The target was bovine active breakpoint cluster region-related protein (ABR), and the binder an antibody Fv. All structures and binding outcomes here were computed, not measured.

Target sequence: VKISVVTKRERSKVPYIVRQCVEEVEKRGIEEVGIYRISGVATDIQALKAVFDANNKDILLMLSDMDINAIAGTLKLYFRELPEPLLTDRLYPAFMEGIALSDPAAKENCMMHLLRSLPDPNLITFLFLLEHLKRVAEKEPVNKMSLHNLATVFGPTLLRPSEVESKAHLTSAADIWSHDVMAQVQVLLYYLQHPPISF

Starting Fv: VH: EVQLVQSGGGLVKPGGSLRLSCAASGFTFSDYYMNWVRQAPGKGLEWVSYISYSGSYTDYADSVKGRFTISRDNAKNSLYLQMNSLRAEDTAVYYCARELVLSGYYDAFDIWGQGTMVTVSS VL: DIQMTQSPSSVSASIGDRVTITCRASQSISSYLNWYQQKPGKAPKLLIYAASSLQSGVPSRFSGSGSGTYFTLTISSLQAEDFAVYFCQQSYSTPYTFGGGTKVDIK

Predicted starting complex, target first:
């Protein structure tokens, strides 16, 4: 289900699953070594995702008892399973071109314009996630997660080509896939290093 | 400096219409969700409506749905509230408010206009 | 809709007193709870956001705490300029709702 549909239905600006997972990570995961990098147990992740999808009133109890790496995994799974990536597949070519610009002023202008081209629910959800990831990275001395580590985890999750376009490039395009993944990481890293809205 | 300057209030009969305006200065208006909040004389605060960055998304309190329309003109740094089919219970001071756009945990109202009185009476 | 129940409705206190105001939500609102001060004839002023974060320019005698359904605003040493009405507000989901207000008067 698209984010704009979910946020309208929930009467919130950021999907409930995103807010709850981030809140739990903020409470008891911010100092967890390898948070977001370490995989939680897959069956726990699927179970929690199913409880969120069913809007089960036991969600809060389940969150309090769940392994924090499974909660982090549930957040990643939510973004991976969106029908369209958070940064949209329509803007994917533009993000790839923008991050490749060599002139820093041109790159800044392009990358900020691309964010403003997102639907408003996608933009505010991205800003919410971005701020959370910055707070995780502030605790790197304890949790061992740098901005680059977080960009590696979330870049390909939030920005990816359409499924049709991906499959069209399968054959001996392994070098193209490596280049695209590196660029996807660089896009997210750029925004983590150059926040679009000053706080 | 950062400010919101309001206009457009007044006295109107039941069933009438008014349009409130809120002019922003000192900050990048299009980077913020904007809100209307009202306060009946001697009473508490009631949220009325918000509008998204671009104006594409809005929400309203049930008491005003279908009668009030929030809008913005980012080129003019201006926020509006069109109020139709006014009722006596709409009598209040109306405030525009900037939404604090941080981290997504905090939809607090950090900058408020000075308030505009709307009186609906026969 | 999320109902916000604020207490007490008023308090009389002396300069230097510790004043505590409470706010209860009808369902969990996590830390999406804000506090405002309003003086007569003026717009509200943000004091605390996210339950416990002090807004820039607000004196450190103001503090907030709580999460879930129960929240407090504390003024550690009341000053003459703290005469006002105080409101809590949830920003968890629309309609955003306010508590009924607490009037703080000097005794």

Numbering is sequential along each chain; antibody residues are marked VH or VL, and unmarked residues are ABR's. The site was largely helical, with R19, Q20 and E23 on one stretch and D120, I124, F128 and R135 on another, beside a loop bearing the basic R11 and K13. The starting Fv was the first baseline.

## Design 1: VH 104, VL 93

The substitutions were G to L at VH position 104, which grazed F128, and S to K at VL position 93, which grazed E10 and R11. This was a comparable predicted binder, and neither was kept. VH L104 packed against E131 and R135 to no evident benefit, while VL K93 stayed peripheral.

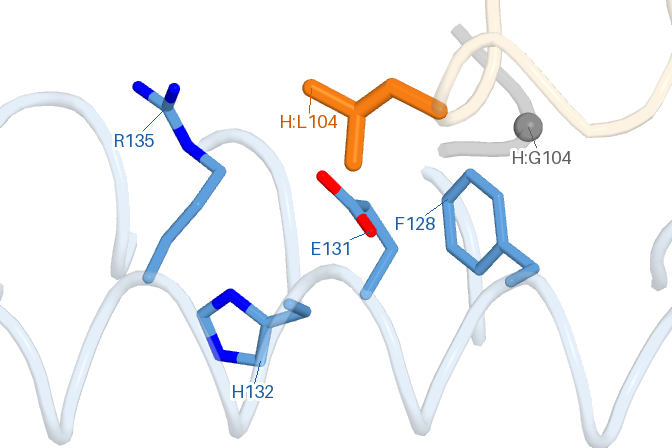
G to L at VH position 104 beside F128, E131 and R135, with the old residue gray, the new orange and the target blue. Throughout, dashed lines are the polar contacts of just the one model drawn; a bond that most other predictions lack is treated as absent in the text.

## Design 2: VH 56 and 106, VL 91

VH took S to D at position 56 and Y to R at 106; VL took S to Y at 91. Only VH S56 had touched ABR, lightly, at D120. Predicted binding hardly moved, so the baseline stood. VH R106 formed a salt bridge with E131, perhaps offset by lost CDR-H2 contacts with K13, D120 and L123.

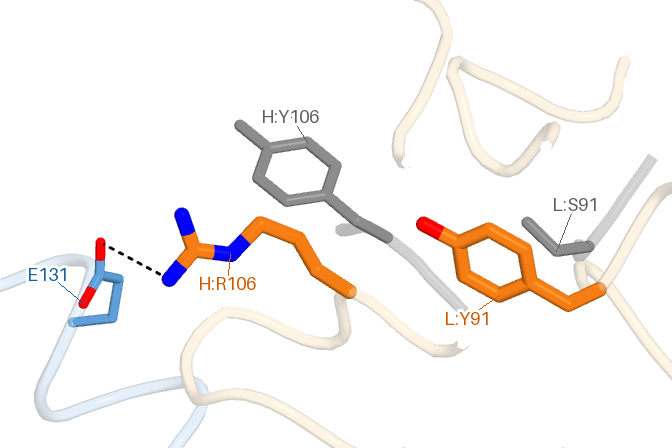
Y to R at VH position 106 and S to Y at VL position 91, with E131.

## Design 3: VH 53, VL 92 and 94

Y to V at VH position 53 replaced a ring lying against D120, L123 and I124. In VL, Y to K at 92 and T to Q at 94 changed residues hydrogen-bonded to R19 and Q20, and to R11, respectively. A poorer predicted binder resulted and was dropped. VH V53 kept only its backbone bond to D120, VL K92 traded its partners for Y16, and VL Q94 still held R11. Losing the two tyrosines was the likeliest cost.

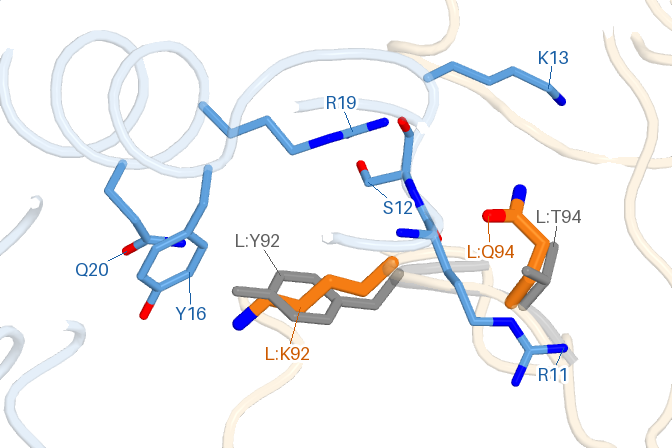
Y to K at VL position 92 and T to Q at 94, with R11, Y16, R19 and Q20.

## Design 4: VH 54 and 104, VL 91

In VH, S to R at position 54 replaced a hydrogen-bond partner of D120, and G to A at 104 added a methyl near F128. VL took S to Y at 91, which had no stable contact. This was a better predicted binder and became the baseline. VH R54 hydrogen-bonded to the backbone of R116 and L118, VH A104 packed against F128, and VL Y91 stayed off the target. Arginine suits exposed carbonyls, but any of the three might have helped.

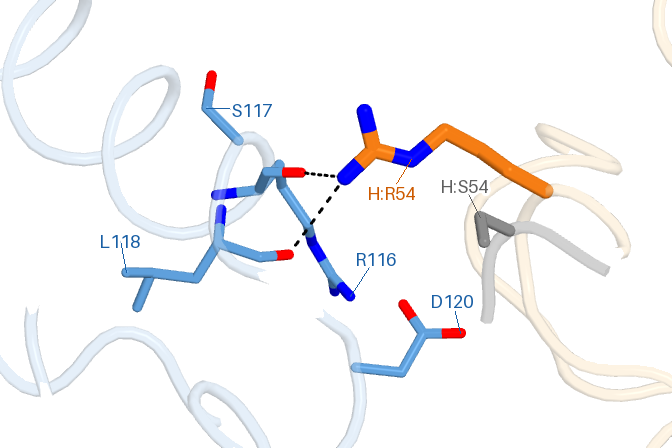
S to R at VH position 54, with R116, L118 and D120.

## Design 5: VH 54 and 104

Two VH reversions followed: R to S at position 54, the partner of R116 and L118, and A to G at 104, against F128. The design was a similar predicted binder, and the baseline was retained. Both contacts faded, so neither seemed essential. That pointed to VL Y91, perhaps acting on loop shape, although it had brought no gain alongside the other substitutions of design 2.

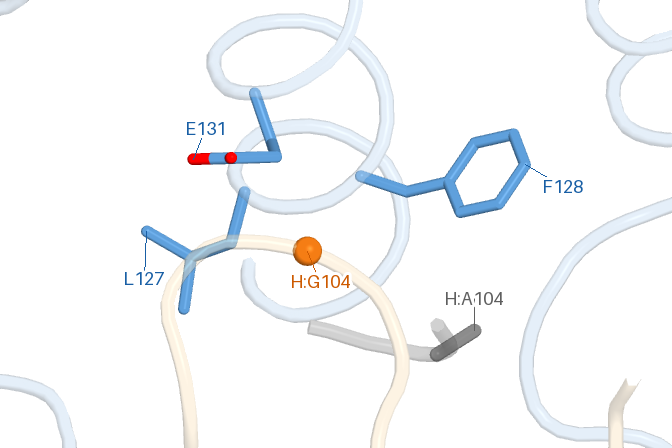
A to G at VH position 104 near L127, F128 and E131, with the old binder superposed on the new pose.

## Design 6: CDR-H2 and CDR-L3

VH took Y to N at position 57, which lay against D120 and P121, and T to Q at 58, whose backbone bonded to K8. VL took Y to D at 92, S to Y at 93 and T to G at 94, a stretch holding R19, Q20 and R11. It was a poorer predicted binder and was set aside. VL D92 gained a salt bridge with R19 and VL Y93 met E10 and Y16, but the pose shifted. Lost hydrogen bonds to R11, K13 and Q20 may have outweighed those gains.

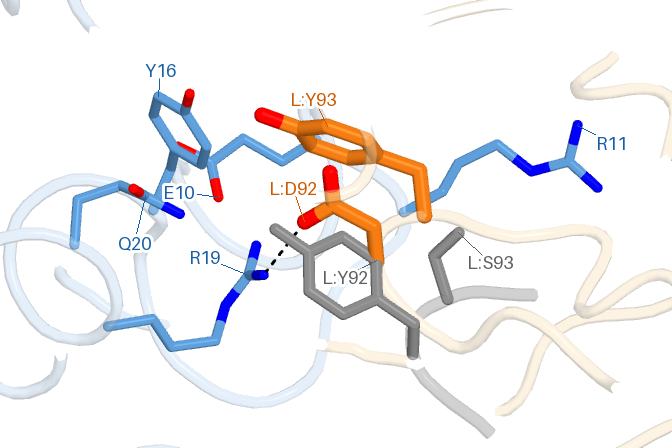
Y to D at VL position 92 and S to Y at 93, with E10, Y16, R19 and Q20.

## Design 7: CDR-H3, CDR-L1 and CDR-L3

In VH, E to Y at position 99 replaced a salt-bridge partner of K13, and L to N at 102 a residue skimming L127, I197 and S198. In VL, Y to E at 32, Y to W at 92 and T to D at 94 changed residues that together engaged R19, Q20 and R11. This far poorer predicted binder was discarded. No reliable pose emerged to explain it, though removing a countercharge for K13 was one plausible cause.

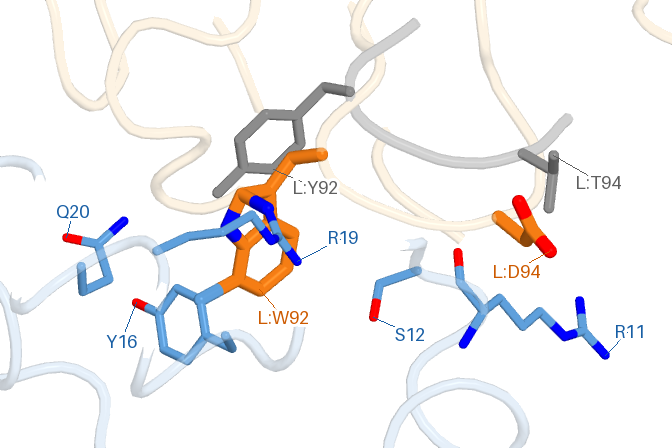
Y to W at VL position 92 and T to D at 94, with R11, R19 and Q20.

## Design 8: CDR-H1, CDR-H3 and CDR-L1

VH took D to S at position 31 and L to P at 102, previously in slight contact with R116 and with L127, I197 and S198, respectively. It also took A to G at 104, against F128, and D to E at 107, salt-bridged to K13. VL took S to N at 31, which lacked a stable partner. The five gave a better predicted binder and were carried forward. VH S31 and VH P102 both packed against the terminal F199, with the serine also bonding to its backbone, while VH E107 merely rested against K13. Covering that phenylalanine plausibly helped, though no substitution was isolated.

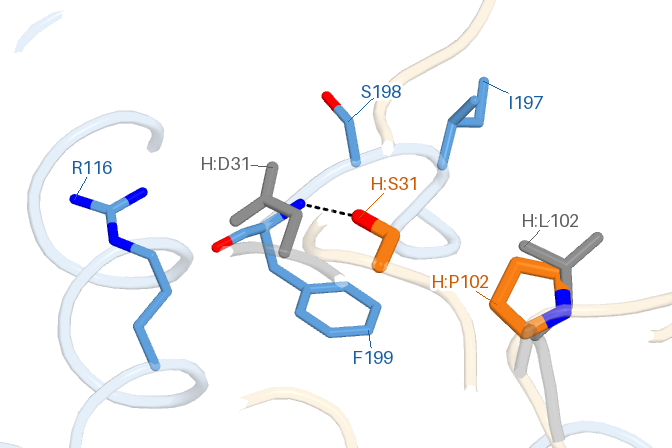
L to P at VH position 102 and D to S at 31, with R116, I197, S198 and F199.

## Design 9: VH 105, VL 31

Y to W at VH position 105 replaced a ring nestled among V22, F128, E131, H132 and R135 and hydrogen-bonded to E26 and R135. N to S at VL position 31 changed a residue brushing E23. The result was a far poorer predicted binder, and the baseline held. Of those partners, VH W105 retained only F128. The bulkier indole, lacking a hydroxyl, probably fitted badly, whereas VL S31 brushed E23 as before.

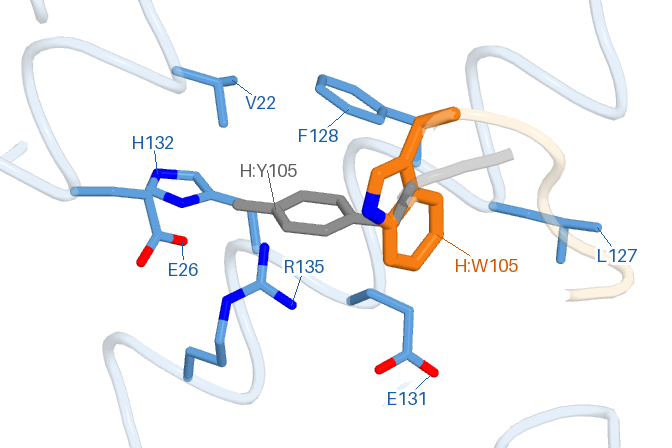
Y to W at VH position 105, with V22, E26, F128, H132 and R135.

## Design 10: VH 101, VL 94

V to T at VH position 101, then without a stable contact, accompanied T to I at VL position 94, which bonded to the R11 backbone. The pair made a better predicted binder, the new baseline. VL I94 packed against R11 and VL Y32 gained a hydrogen bond to E23, while VH T101 stayed off the target. Several polar contacts disappeared elsewhere, so the interface offered no clear explanation.

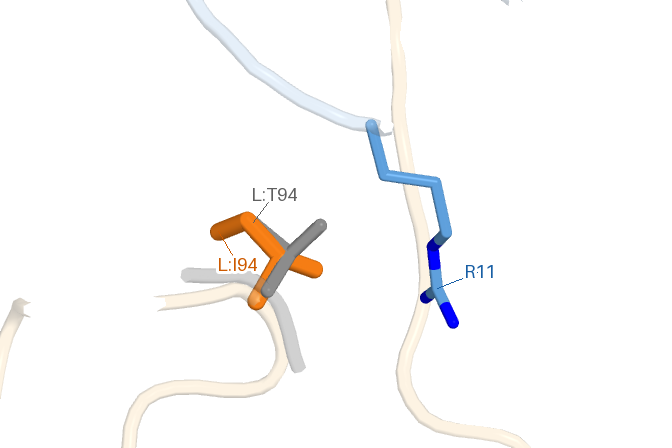
T to I at VL position 94, with R11.

## Design 11: VH 58, VL 31 and 94

T to I at VH position 58 and N to S at VL position 31 altered residues without lasting contacts; I to T at VL position 94 altered one resting on R11. A slightly poorer predicted binder, it was not kept. VL T94 regained hydrogen bonds to R11 and VH I58 found no partner, leaving the small decline unexplained.

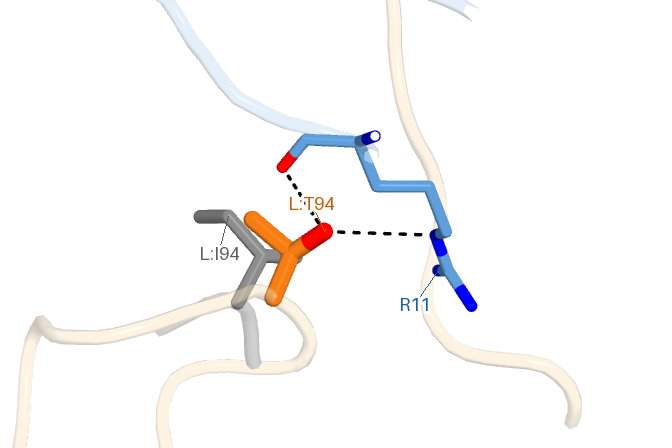
I to T at VL position 94, with R11.

## Design 12: VH 53, VL 92 and 96

Y to H at VH position 53 changed the ring against D120, L123, I124 and F199. In VL, Y to D at 92 and Y to Q at 96 replaced hydrogen-bond partners of R19 and Q20, and of K13. The baseline stayed, as this was a far poorer predicted binder. Its placement was uncertain, perhaps because three anchoring tyrosines went at once.

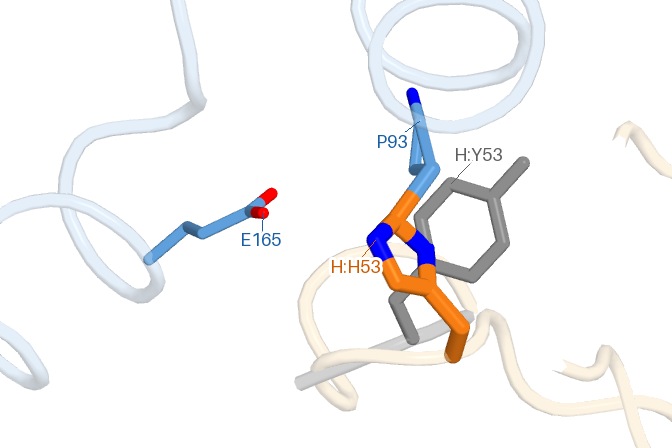
Y to H at VH position 53, with P93 and E165 drawn and the old binder superposed on the new pose.

## Design 13: VL 31 and 94

VL took N to S at position 31, which lacked a stable contact, and I to T at 94, against R11. Predicted binding was about level, leaving the baseline in place. VL T94 hydrogen-bonded to R11, apparently serving about as well as isoleucine. By inference, VH T101 may have driven the gain in design 10, and VH I58 the dip in design 11.

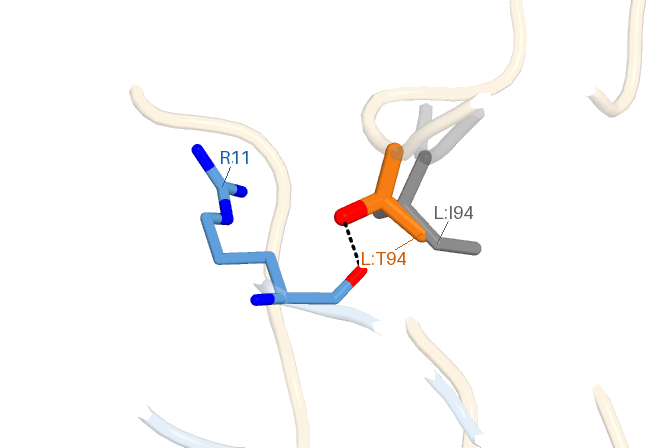
I to T at VL position 94, beside R11.

## Design 14: VH 53 and 54, VL 92

VH took Y to N at position 53, against D120, L123, I124 and F199, and R to I at 54, which bonded to R116 and L118 and paired with D120. VL took Y to N at 92, the partner of R19 and Q20. This gave a far poorer predicted binder, which was dropped. It could not be placed reliably. Since serine had been tolerated at VH 54, the tyrosines were the stronger suspects, though isoleucine beside an aspartate may also have hurt.

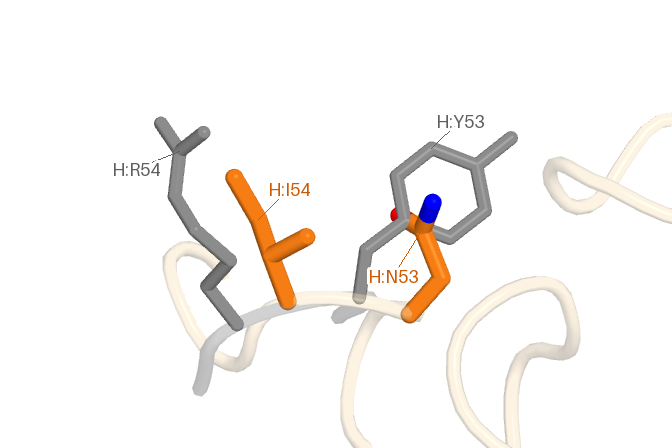
Y to N at VH position 53 and R to I at 54, with the old binder superposed on the new pose.

## What ABR asked of a binder

Design 10 was the best overall, a far better predicted binder than the start, with a confidently modelled interface. It carried VH S31, R54, T101, P102 and E107, and VL N31, Y91 and I94.

Final Fv: VH: EVQLVQSGGGLVKPGGSLRLSCAASGFTFSSYYMNWVRQAPGKGLEWVSYISYRGSYTDYADSVKGRFTISRDNAKNSLYLQMNSLRAEDTAVYYCARELTPSGYYEAFDIWGQGTMVTVSS VL: DIQMTQSPSSVSASIGDRVTITCRASQSISNYLNWYQQKPGKAPKLLIYAASSLQSGVPSRFSGSGSGTYFTLTISSLQAEDFAVYFCQQYYSIPYTFGGGTKVDIK

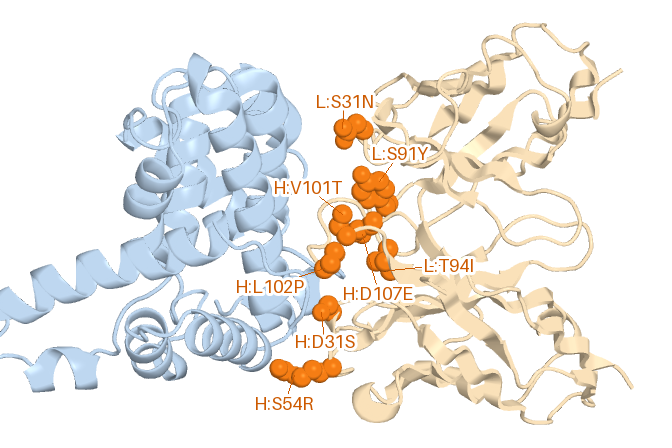
The final complex, with ABR pale blue, the Fv pale orange and side chains differing from the start as orange spheres.

The predictions favored tyrosine at VH 105, packing around F128 and reaching E26. They also appeared to favor it at VH 53, over L123 and I124, and VL 92, beside R19 and Q20, though these were only changed in combination. ABR's charges were met by complementary groups: VH E99 and VL Y96 at K13, VH D59 at R11, and CDR-H2 hydrogen-bond donors at D120. Compact residues at VH 31 and 102 suited F199, and either threonine or isoleucine served at VL 94. VL Y91 and VH T101 seemed worth keeping despite lacking stable target contacts.

The predictions disfavored tryptophan at VH 105 and replacing several interface tyrosines together, and an added salt bridge was no guarantee of better predicted binding.